# A nanobody against the helical face of an Immunity protein 30 domain

A phenylalanine stands out from the helical surface of the target, an Immunity protein 30 domain-containing protein, and the starting nanobody gathers framework and CDR2 side chains around its ring. Every structure and outcome here is a prediction, with no measured affinity behind it.

Target sequence: MDSQLVDPYELQLRKALDKVLPDAYESLKTLDQMPIEIGMKVLGVLVNYACESQNITVITLARDAIKKIPLKWLTQYYPEVVNRSIDWADEWQYIRLLEVTREVAPELLKVFIDRGLFSENDEIHETAEYFRSKQS

Starting nanobody: QVQLQESGGGLVQPGGSLRLSCAASGSINSLTFVGWYRQAPGKQREPVAISYSEDLLLYAEPVKGRFTISRDNAQNKVYLQMNSLKPEDTAVYYCWLFKRGEGKESWGQGTQVTVSS

A model of the two together, with the target as the first chain:
């Protein structure tokens, strides 16, 4: 890090990523060149921050970090990472997932909307229908 | 783009069974989501069963325990076994697949299933 002034929330994200892969934040644009298992763990940290945090700055930083990942690799592995990383019965994590997906991997949005239509959680089902109605 | 062709629809009495088949013109592999949707007259097309992976198969509540999705990647085929059919299962059934990495979906032309006594 060459910057003498680093956002405390960016530092928090970088430290979390470093536990999986040293300097992972700097390697996001070439994540598709890492062992798949390591790349998926790095993405898992980002997804957790984007979907579980209540801090909008951290959520935004995590979303921006995901956008640095090569899109083809992202759309290939994002579904498995998301499936493992979020609580599919928690309506707040589901809403966050749809918002993140629309921003970082919009071609997968329909897939996750339709998955919510299978949910027995009424709030998740209603959220899925809302997003579905906006997909004209 | 992969072309999909369904077969196996028809008229069946309540309690009967049908097996829908879907032939894909291109490769189906472990990176391909496959599924079946249906559309009853005057209603929106809705997902019925989707295989996100060999270990993640999801079914719409009205069909759980009665319908089974499966696939044969070597023959590029997707199946829907439909048991204990009810009049409310009457719809046009569409094969669907989504190729990960490419971010592209494909739809079949649909096959009619009619459940009537």
């Amino acid at each position: 890090m060459d910057s003498q002034l680093v956002d405390p929330y960016e530092l928090q994200l970088r430290k979390a990523l470093d536990k999986v892969l040293p300097d992972a934040y700097e390697s996001l644009k070439t994540l598709d060149q890492m062992p798949i298992e390591i790349g998926m763990k790095v993405l898992g940290v980002l997804v957790n921050y984007a979907c579980e945090s209540q801090n909008i700055t951290v959520i935004t930083l995590a979303r921006d970090a995901i956008k640095k990942i090569p899109l083809k690799w992202l759309t290939q592995y994002y579904p498995e990472v998301v499936n493992r990383s979020i609580d599919w019965a928690d309506e707040w994590q589901y809403i966050r997932l749809l918002e993140v997906t629309r921003e970082v991997a919009p071609e997968l949005l329909k897939v996750f909307i339709d998955r919510g239509l299978f949910s027995e959680n009424d709030e998740i089902h209603e959220t899925a229908e809302y997003f579905r109605s906006k997909q004209s | 783009q992969v072309q999909l062709q369904e077969s196996g629809g028809g008229l069946v009495q309540p309690g009967g069974s049908l097996r829908l088949s879907c032939a894909a013109s291109g490769s189906i592999n472990s990176l391909t989501f496959v599924g079946w949707y249906r559309q009853a007259p005057g209603k929106q097309r809705e997902p019925v069963a989707i295989s996100y992976s060999e270990d993640l198969l999801l079914y719409a509540e009205p069909v759980k325990g009665r319908f089974t999705i499966s696939r044969d990647n070597a023959q590029n085929k997707v199946y829907l076994q439909m048991n204990s059919l009810k009049p409310e299962d009457t719809a046009v059934y569409y094969c669907w697949l989504f190729k990960r990495g490419e971010g592209k979906e494909s739809w079949g032309q649909g096959t009619q299933v009619t459940v009537s006594s």

Residues are numbered sequentially along each chain, not by an antibody scheme. The phenylalanine is target Phe118, and binder Pro47, Ile50, Leu58 and Ala60 lie against it. Nearby, target Val111 meets binder Phe33, Tyr52, Trp96 and Phe98, while CDR1 and CDR3 reach across to target Thr75, Gln76 and Pro79. Each design below adds one mutation to the working design, the best so far, and is compared with it.

## The Phe118 flank and the CDR1 patch

The first design puts arginine in place of Tyr59, a binder CDR2 residue that only grazes target Phe118. It ranks far worse, and no reliable binding arrangement emerges. So faint a contact does not explain the result; the tyrosine may instead support the nanobody's own structure.

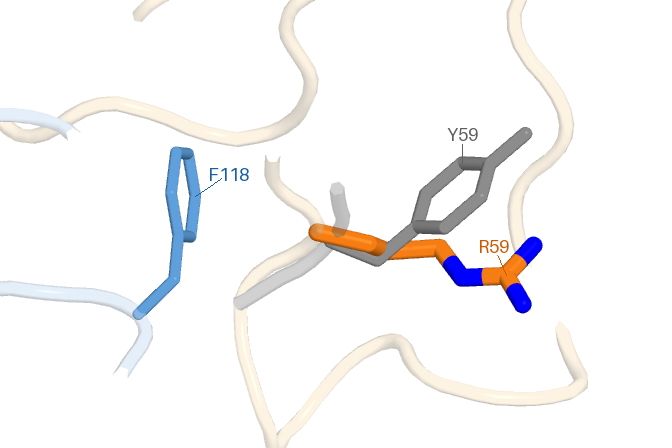
Arginine (orange) in place of binder Tyr59 (gray), overlaid on the earlier pose, with target Phe118 in blue. Here and below, any dashes link polar atoms that lie close in one sampled model; the text goes by what most predictions agree on, which may be fewer bonds.

In CDR1, binder Leu31 rests against target Gln76. With lysine in place of Leu31, the design ranks far worse and cannot be placed on the target with confidence. A flexible, charged side chain is probably a poor substitute for the nonpolar surface that leucine offers here.

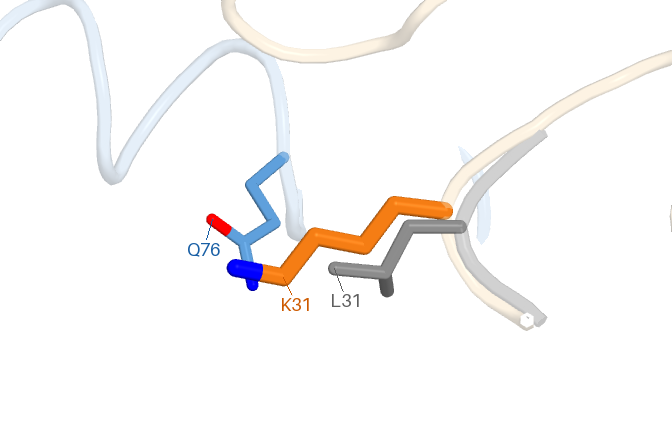
Lysine in place of binder Leu31, overlaid on the earlier pose beside target Gln76.

Arginine in place of Phe33 changes a binder ring that covers target Pro79 and Val111. The ranking is far worse, and the position of the nanobody becomes uncertain. Proline and valine have nonpolar side chains, so a likely cost is burying a charge with nothing to pair it with.

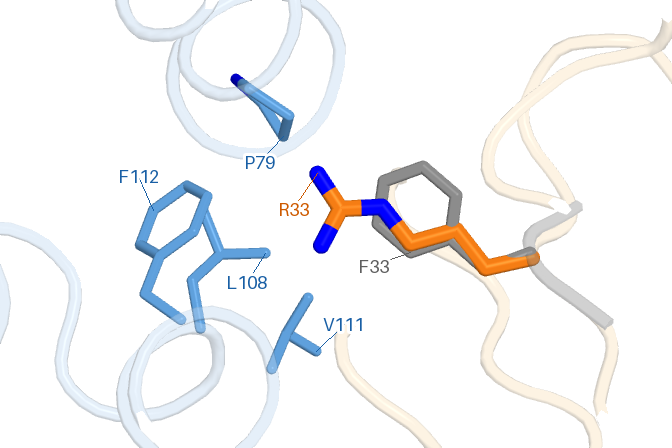
Arginine in place of binder Phe33, overlaid on the earlier pose with target Pro79, Leu108, Val111 and Phe112.

## Along the helix from Val111 to Phe118

Binder Leu58 lies against target Arg115 and Phe118, and glycine in place of Leu58 removes that side chain. This design ranks better and becomes the working design. Gly58 hardly reaches Phe118, but binder Lys64 gains a hydrogen bond to that residue's backbone. Elsewhere, binder Phe98 loses contact with target Val111, and binder Glu105 loses its packing and salt bridge with target Lys110. The extra room or backbone freedom may let the nanobody settle more favorably around Phe118, outweighing those losses.

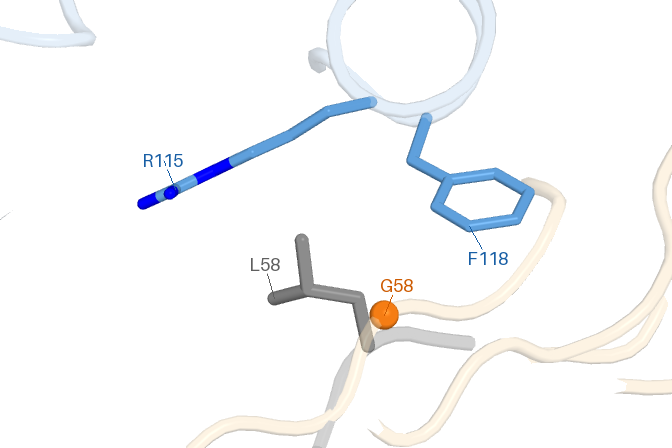
Glycine in place of binder Leu58, with target Arg115 and Phe118.

The next design returns to the binder ring over target Pro79 and Val111, with lysine in place of Phe33. It ranks far worse. The nanobody adopts a different pose, in which Lys33 hydrogen-bonds to target Gln93, outside the original site. Together with the arginine result, this suggests that the original patch accommodates a positive charge poorly.

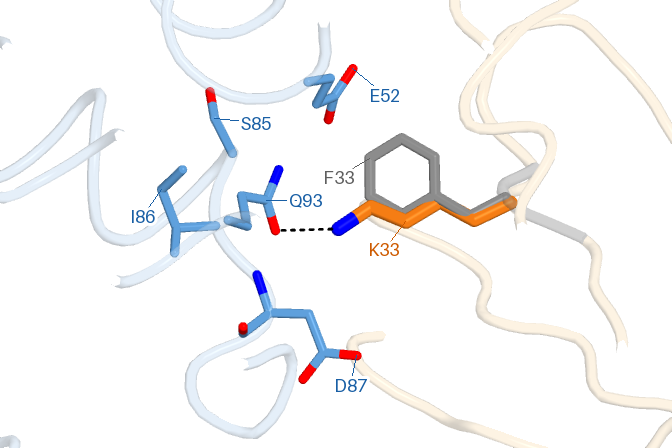
Lysine in place of binder Phe33, with the earlier binder overlaid on the new pose near target Glu52, Asp87 and Gln93.

## The rim at Lys110, Glu107 and Phe118

In the working design, Glu105 of the binder's CDR3 only brushes target Lys110. Proline in place of Glu105 ranks far worse, leaving no trustworthy model of the complex. With so little direct contact to lose, the likelier cause is the backbone: proline restricts its angles and removes an amide hydrogen, which could distort CDR3.

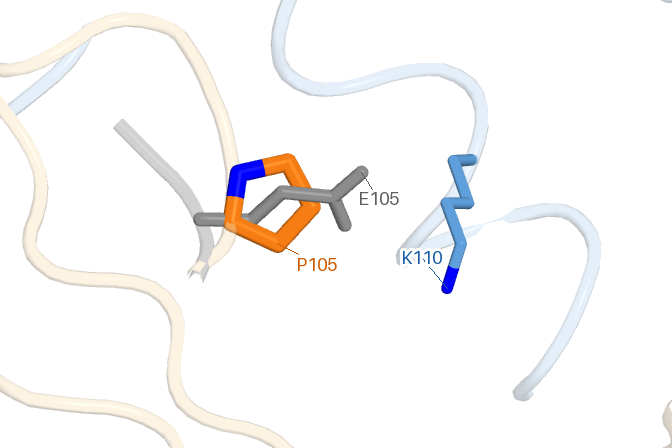
Proline in place of binder Glu105, overlaid on the earlier pose beside target Lys110.

Lysine in place of Tyr59 revisits the binder position at the fringe of target Phe118. The result is a far worse ranking and no dependable pose. Both positively charged replacements behave alike, although they do not reveal whether adding the charge or losing the ring is responsible.

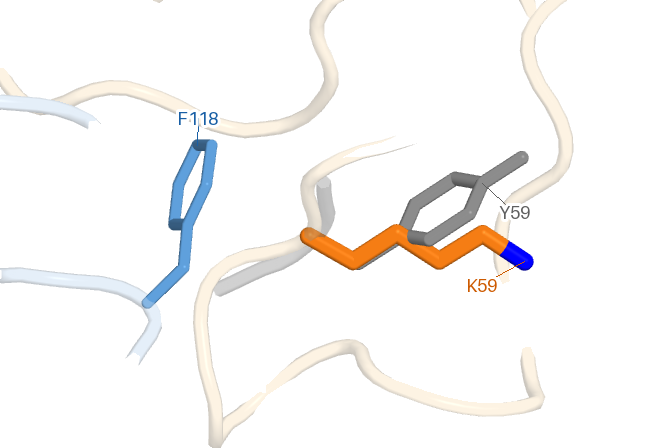
Lysine in place of binder Tyr59, overlaid on the earlier pose beside target Phe118.

Binder Gly103, in CDR3, makes marginal contact with target Glu107. A design with phenylalanine in place of Gly103 ranks far worse. The new ring does lie against target Leu71, Thr75 and Glu107, so the contacts do not account for the drop. The loop may depend on a conformation that glycine adopts more easily.

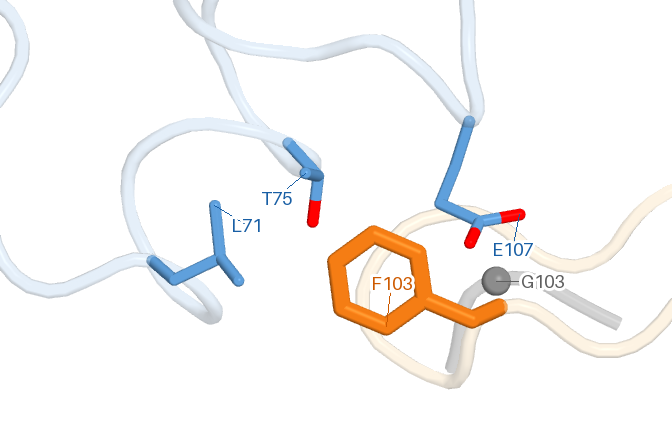
Phenylalanine in place of binder Gly103, with target Leu71, Thr75 and Glu107.

Asparagine in place of Gly58 restores a side chain where the binder just skims target Phe118. This one ranks far worse, and its docking is unresolved. Size alone is an unlikely cause, since the starting design accommodates leucine here. A polar amide may be costly to shield from water beside the target's ring.

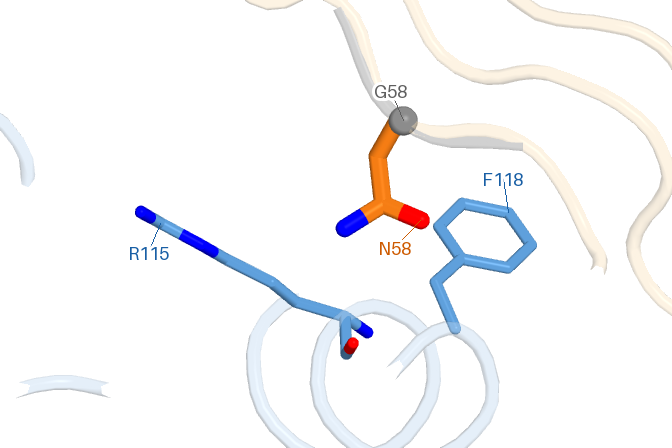
Asparagine in place of binder Gly58, overlaid on the earlier pose with target Arg115 and Phe118.

## CDR1 at Gln76 and the edge of CDR2

Phenylalanine in place of Leu31 brings an aromatic ring to the binder's contact with target Gln76. The design ranks better, and the working design now carries Phe31 along with Gly58. The ring keeps the Gln76 contact and extends to target Tyr77, while binder Phe98 loses its contact with target Leu108. A broader, flat nonpolar surface plausibly covers this patch more fully than leucine does.

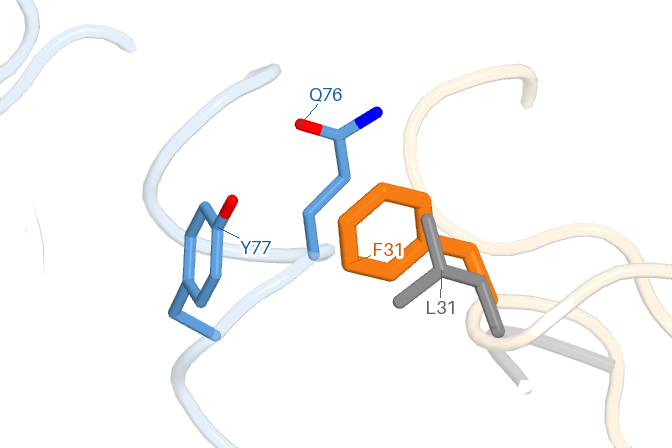
Phenylalanine in place of binder Leu31, with target Gln76 and Tyr77.

In CDR2, binder Leu56 sits against target Asn83. Putting tyrosine in place of Leu56 makes the ranking far worse. The tyrosine engages target Arg115 instead, through both packing and a hydrogen bond. These contacts look reasonable and leave the outcome unexplained, though giving up Asn83 or disturbing the surroundings of Arg115 could contribute.

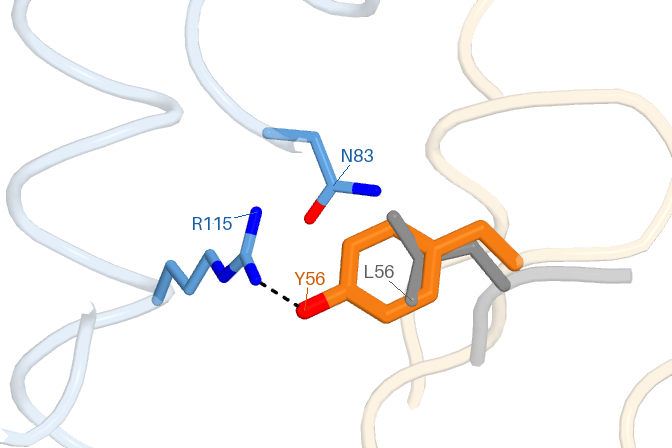
Tyrosine in place of binder Leu56, with target Asn83 and Arg115.

Another design has threonine in place of Gly58, the binder residue just within reach of target Phe118. It ranks far worse and yields no convincing complex. Threonine, like asparagine, brings a polar group to a spot that accepts glycine or leucine, and its branching near the backbone may add strain.

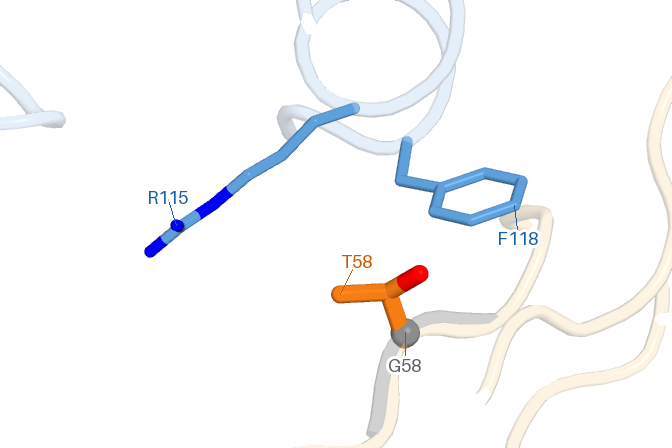
Threonine in place of binder Gly58, overlaid on the earlier pose with target Arg115 and Phe118.

Tyrosine in place of Phe31 adds a hydroxyl to the binder ring lying on target Gln76 and Tyr77. This design ranks worse. The ring still touches both residues, and binder Phe98 regains target Leu108, so lost contacts are not the explanation. The hydroxyl has no modelled hydrogen bond to the target and may give up water without compensation.

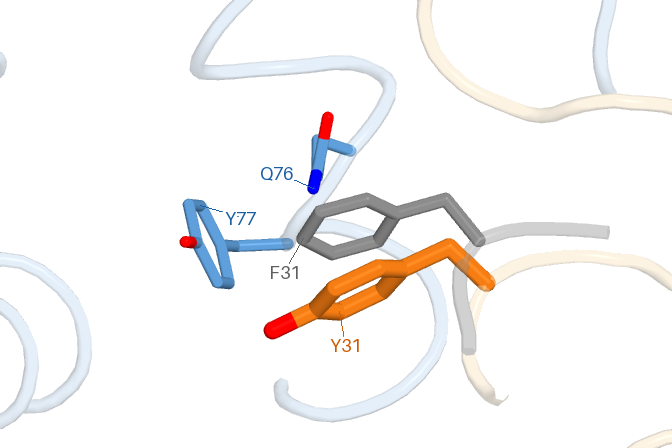
Tyrosine in place of binder Phe31, with target Gln76 and Tyr77.

## The loops over Thr75, Gln76 and Val111

The backbone of binder Gly101 hydrogen-bonds to target Thr75 and Glu107. With serine in place of Gly101, the ranking is about the same, and the working design keeps glycine. Ser101 lacks those bonds and leans on target Gln76, while binder Phe98 picks up target Leu108 and Val111 and binder Glu105 settles against target Lys110. The added packing appears to offset the lost hydrogen bonds.

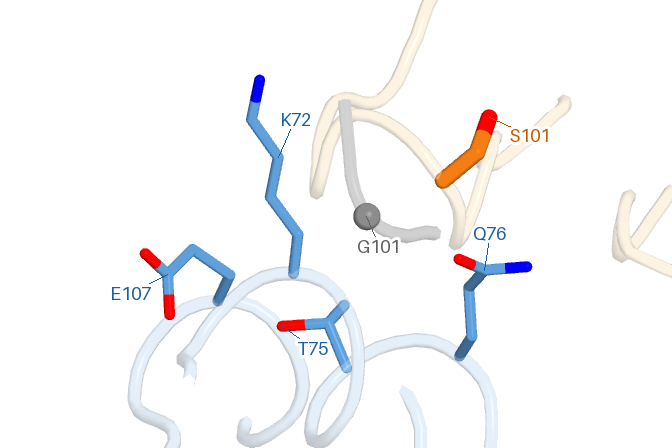
Serine in place of binder Gly101, with target Lys72, Thr75, Gln76 and Glu107.

Tryptophan in place of Phe31 enlarges the binder ring that meets target Gln76 and Tyr77. The design ranks far worse, with no clear placement on the target. Across the variants at this position, the patch seems to favor a nonpolar side chain of limited size, and the indole may be too bulky.

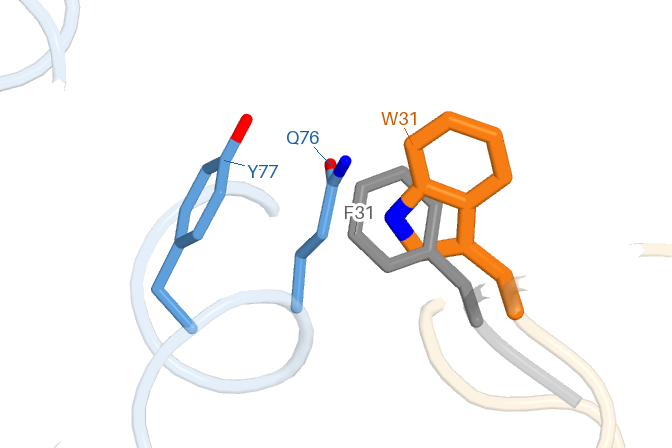
Tryptophan in place of binder Phe31, overlaid on the earlier pose with target Gln76 and Tyr77.

Binder Tyr52, in CDR2, lies across target Val111 and Arg115. Phenylalanine in place of Tyr52 ranks better and joins Phe31 and Gly58 in the working design. The ring retains both partners and now touches target Phe118 as well. By this stage the tyrosine no longer makes its starting hydrogen bond to the Val111 backbone, so removing the hydroxyl probably costs little and allows a closer nonpolar fit.

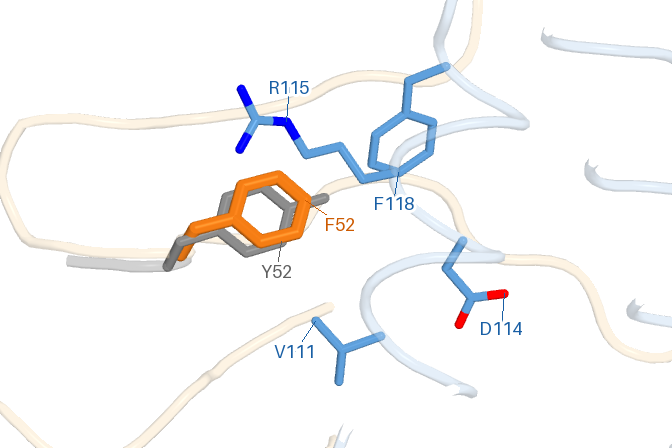
Phenylalanine in place of binder Tyr52, with target Val111, Asp114, Arg115 and Phe118.

In CDR3, binder Arg100 hydrogen-bonds to the backbone of target Gln76 and stretches along Gln76, Pro79 and Leu108. Tyrosine in place of Arg100 leaves the ranking essentially unchanged, so arginine stays. The ring covers the same residues plus target Thr75, but the bond to Gln76 disappears, as does the one from binder Gly101 to Thr75. Again, packing seems to trade about evenly against hydrogen bonding.

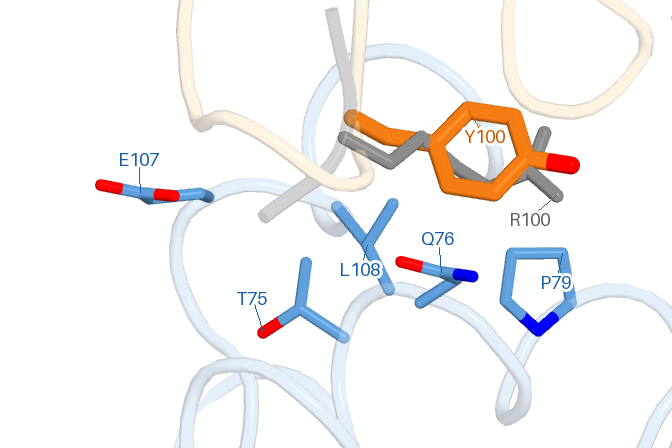
Tyrosine in place of binder Arg100, with target Thr75, Gln76, Pro79, Glu107 and Leu108.

## The interface as a whole

The best design overall has phenylalanine in place of Leu31, phenylalanine in place of Tyr52 and glycine in place of Leu58. It ranks far better than the starting nanobody, and its interface is predicted with confidence.

Final nanobody: QVQLQESGGGLVQPGGSLRLSCAASGSINSFTFVGWYRQAPGKQREPVAISFSEDLLGYAEPVKGRFTISRDNAQNKVYLQMNSLKPEDTAVYYCWLFKRGEGKESWGQGTQVTVSS

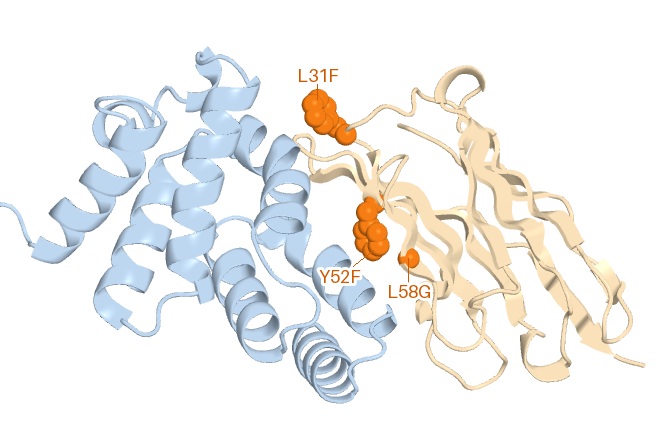
The whole final complex, with the target in pale blue, the binder in pale orange and the side chains that differ from the start as orange spheres.

The predictions favor a nonpolar, largely aromatic cover over target Pro79, Val111 and Phe118. Binder Phe33 and Trp96 meet Val111, binder Pro47, Ile50 and Ala60 surround Phe118, and binder Phe52 spans the two patches. At target Gln76 and Tyr77, phenylalanine is the preferred residue among those tried at binder position 31. Glycine is preferred at binder position 58, where removing a side chain does more good than keeping its contacts.

Polar contacts border this core in the model. Binder Tyr37 hydrogen-bonds to target Lys110 and Asp114, and binder Lys64 and Glu105 form salt bridges with target Glu120 and Lys110, respectively. Binder Glu61 remains close to the like charge of target Glu120, a possible weakness that is untested. Binder positions 100 and 101 have some latitude, accepting tyrosine and serine, respectively, as separate mutations.

The predictions disfavor positive charge at binder positions 31, 33 and 59, small polar side chains at 58, and a hydroxyl or larger ring on Phe31. They also favor keeping binder Leu56, Tyr59, Gly103 and Glu105, where every replacement tried ranks far worse, even when it makes new contacts with the target.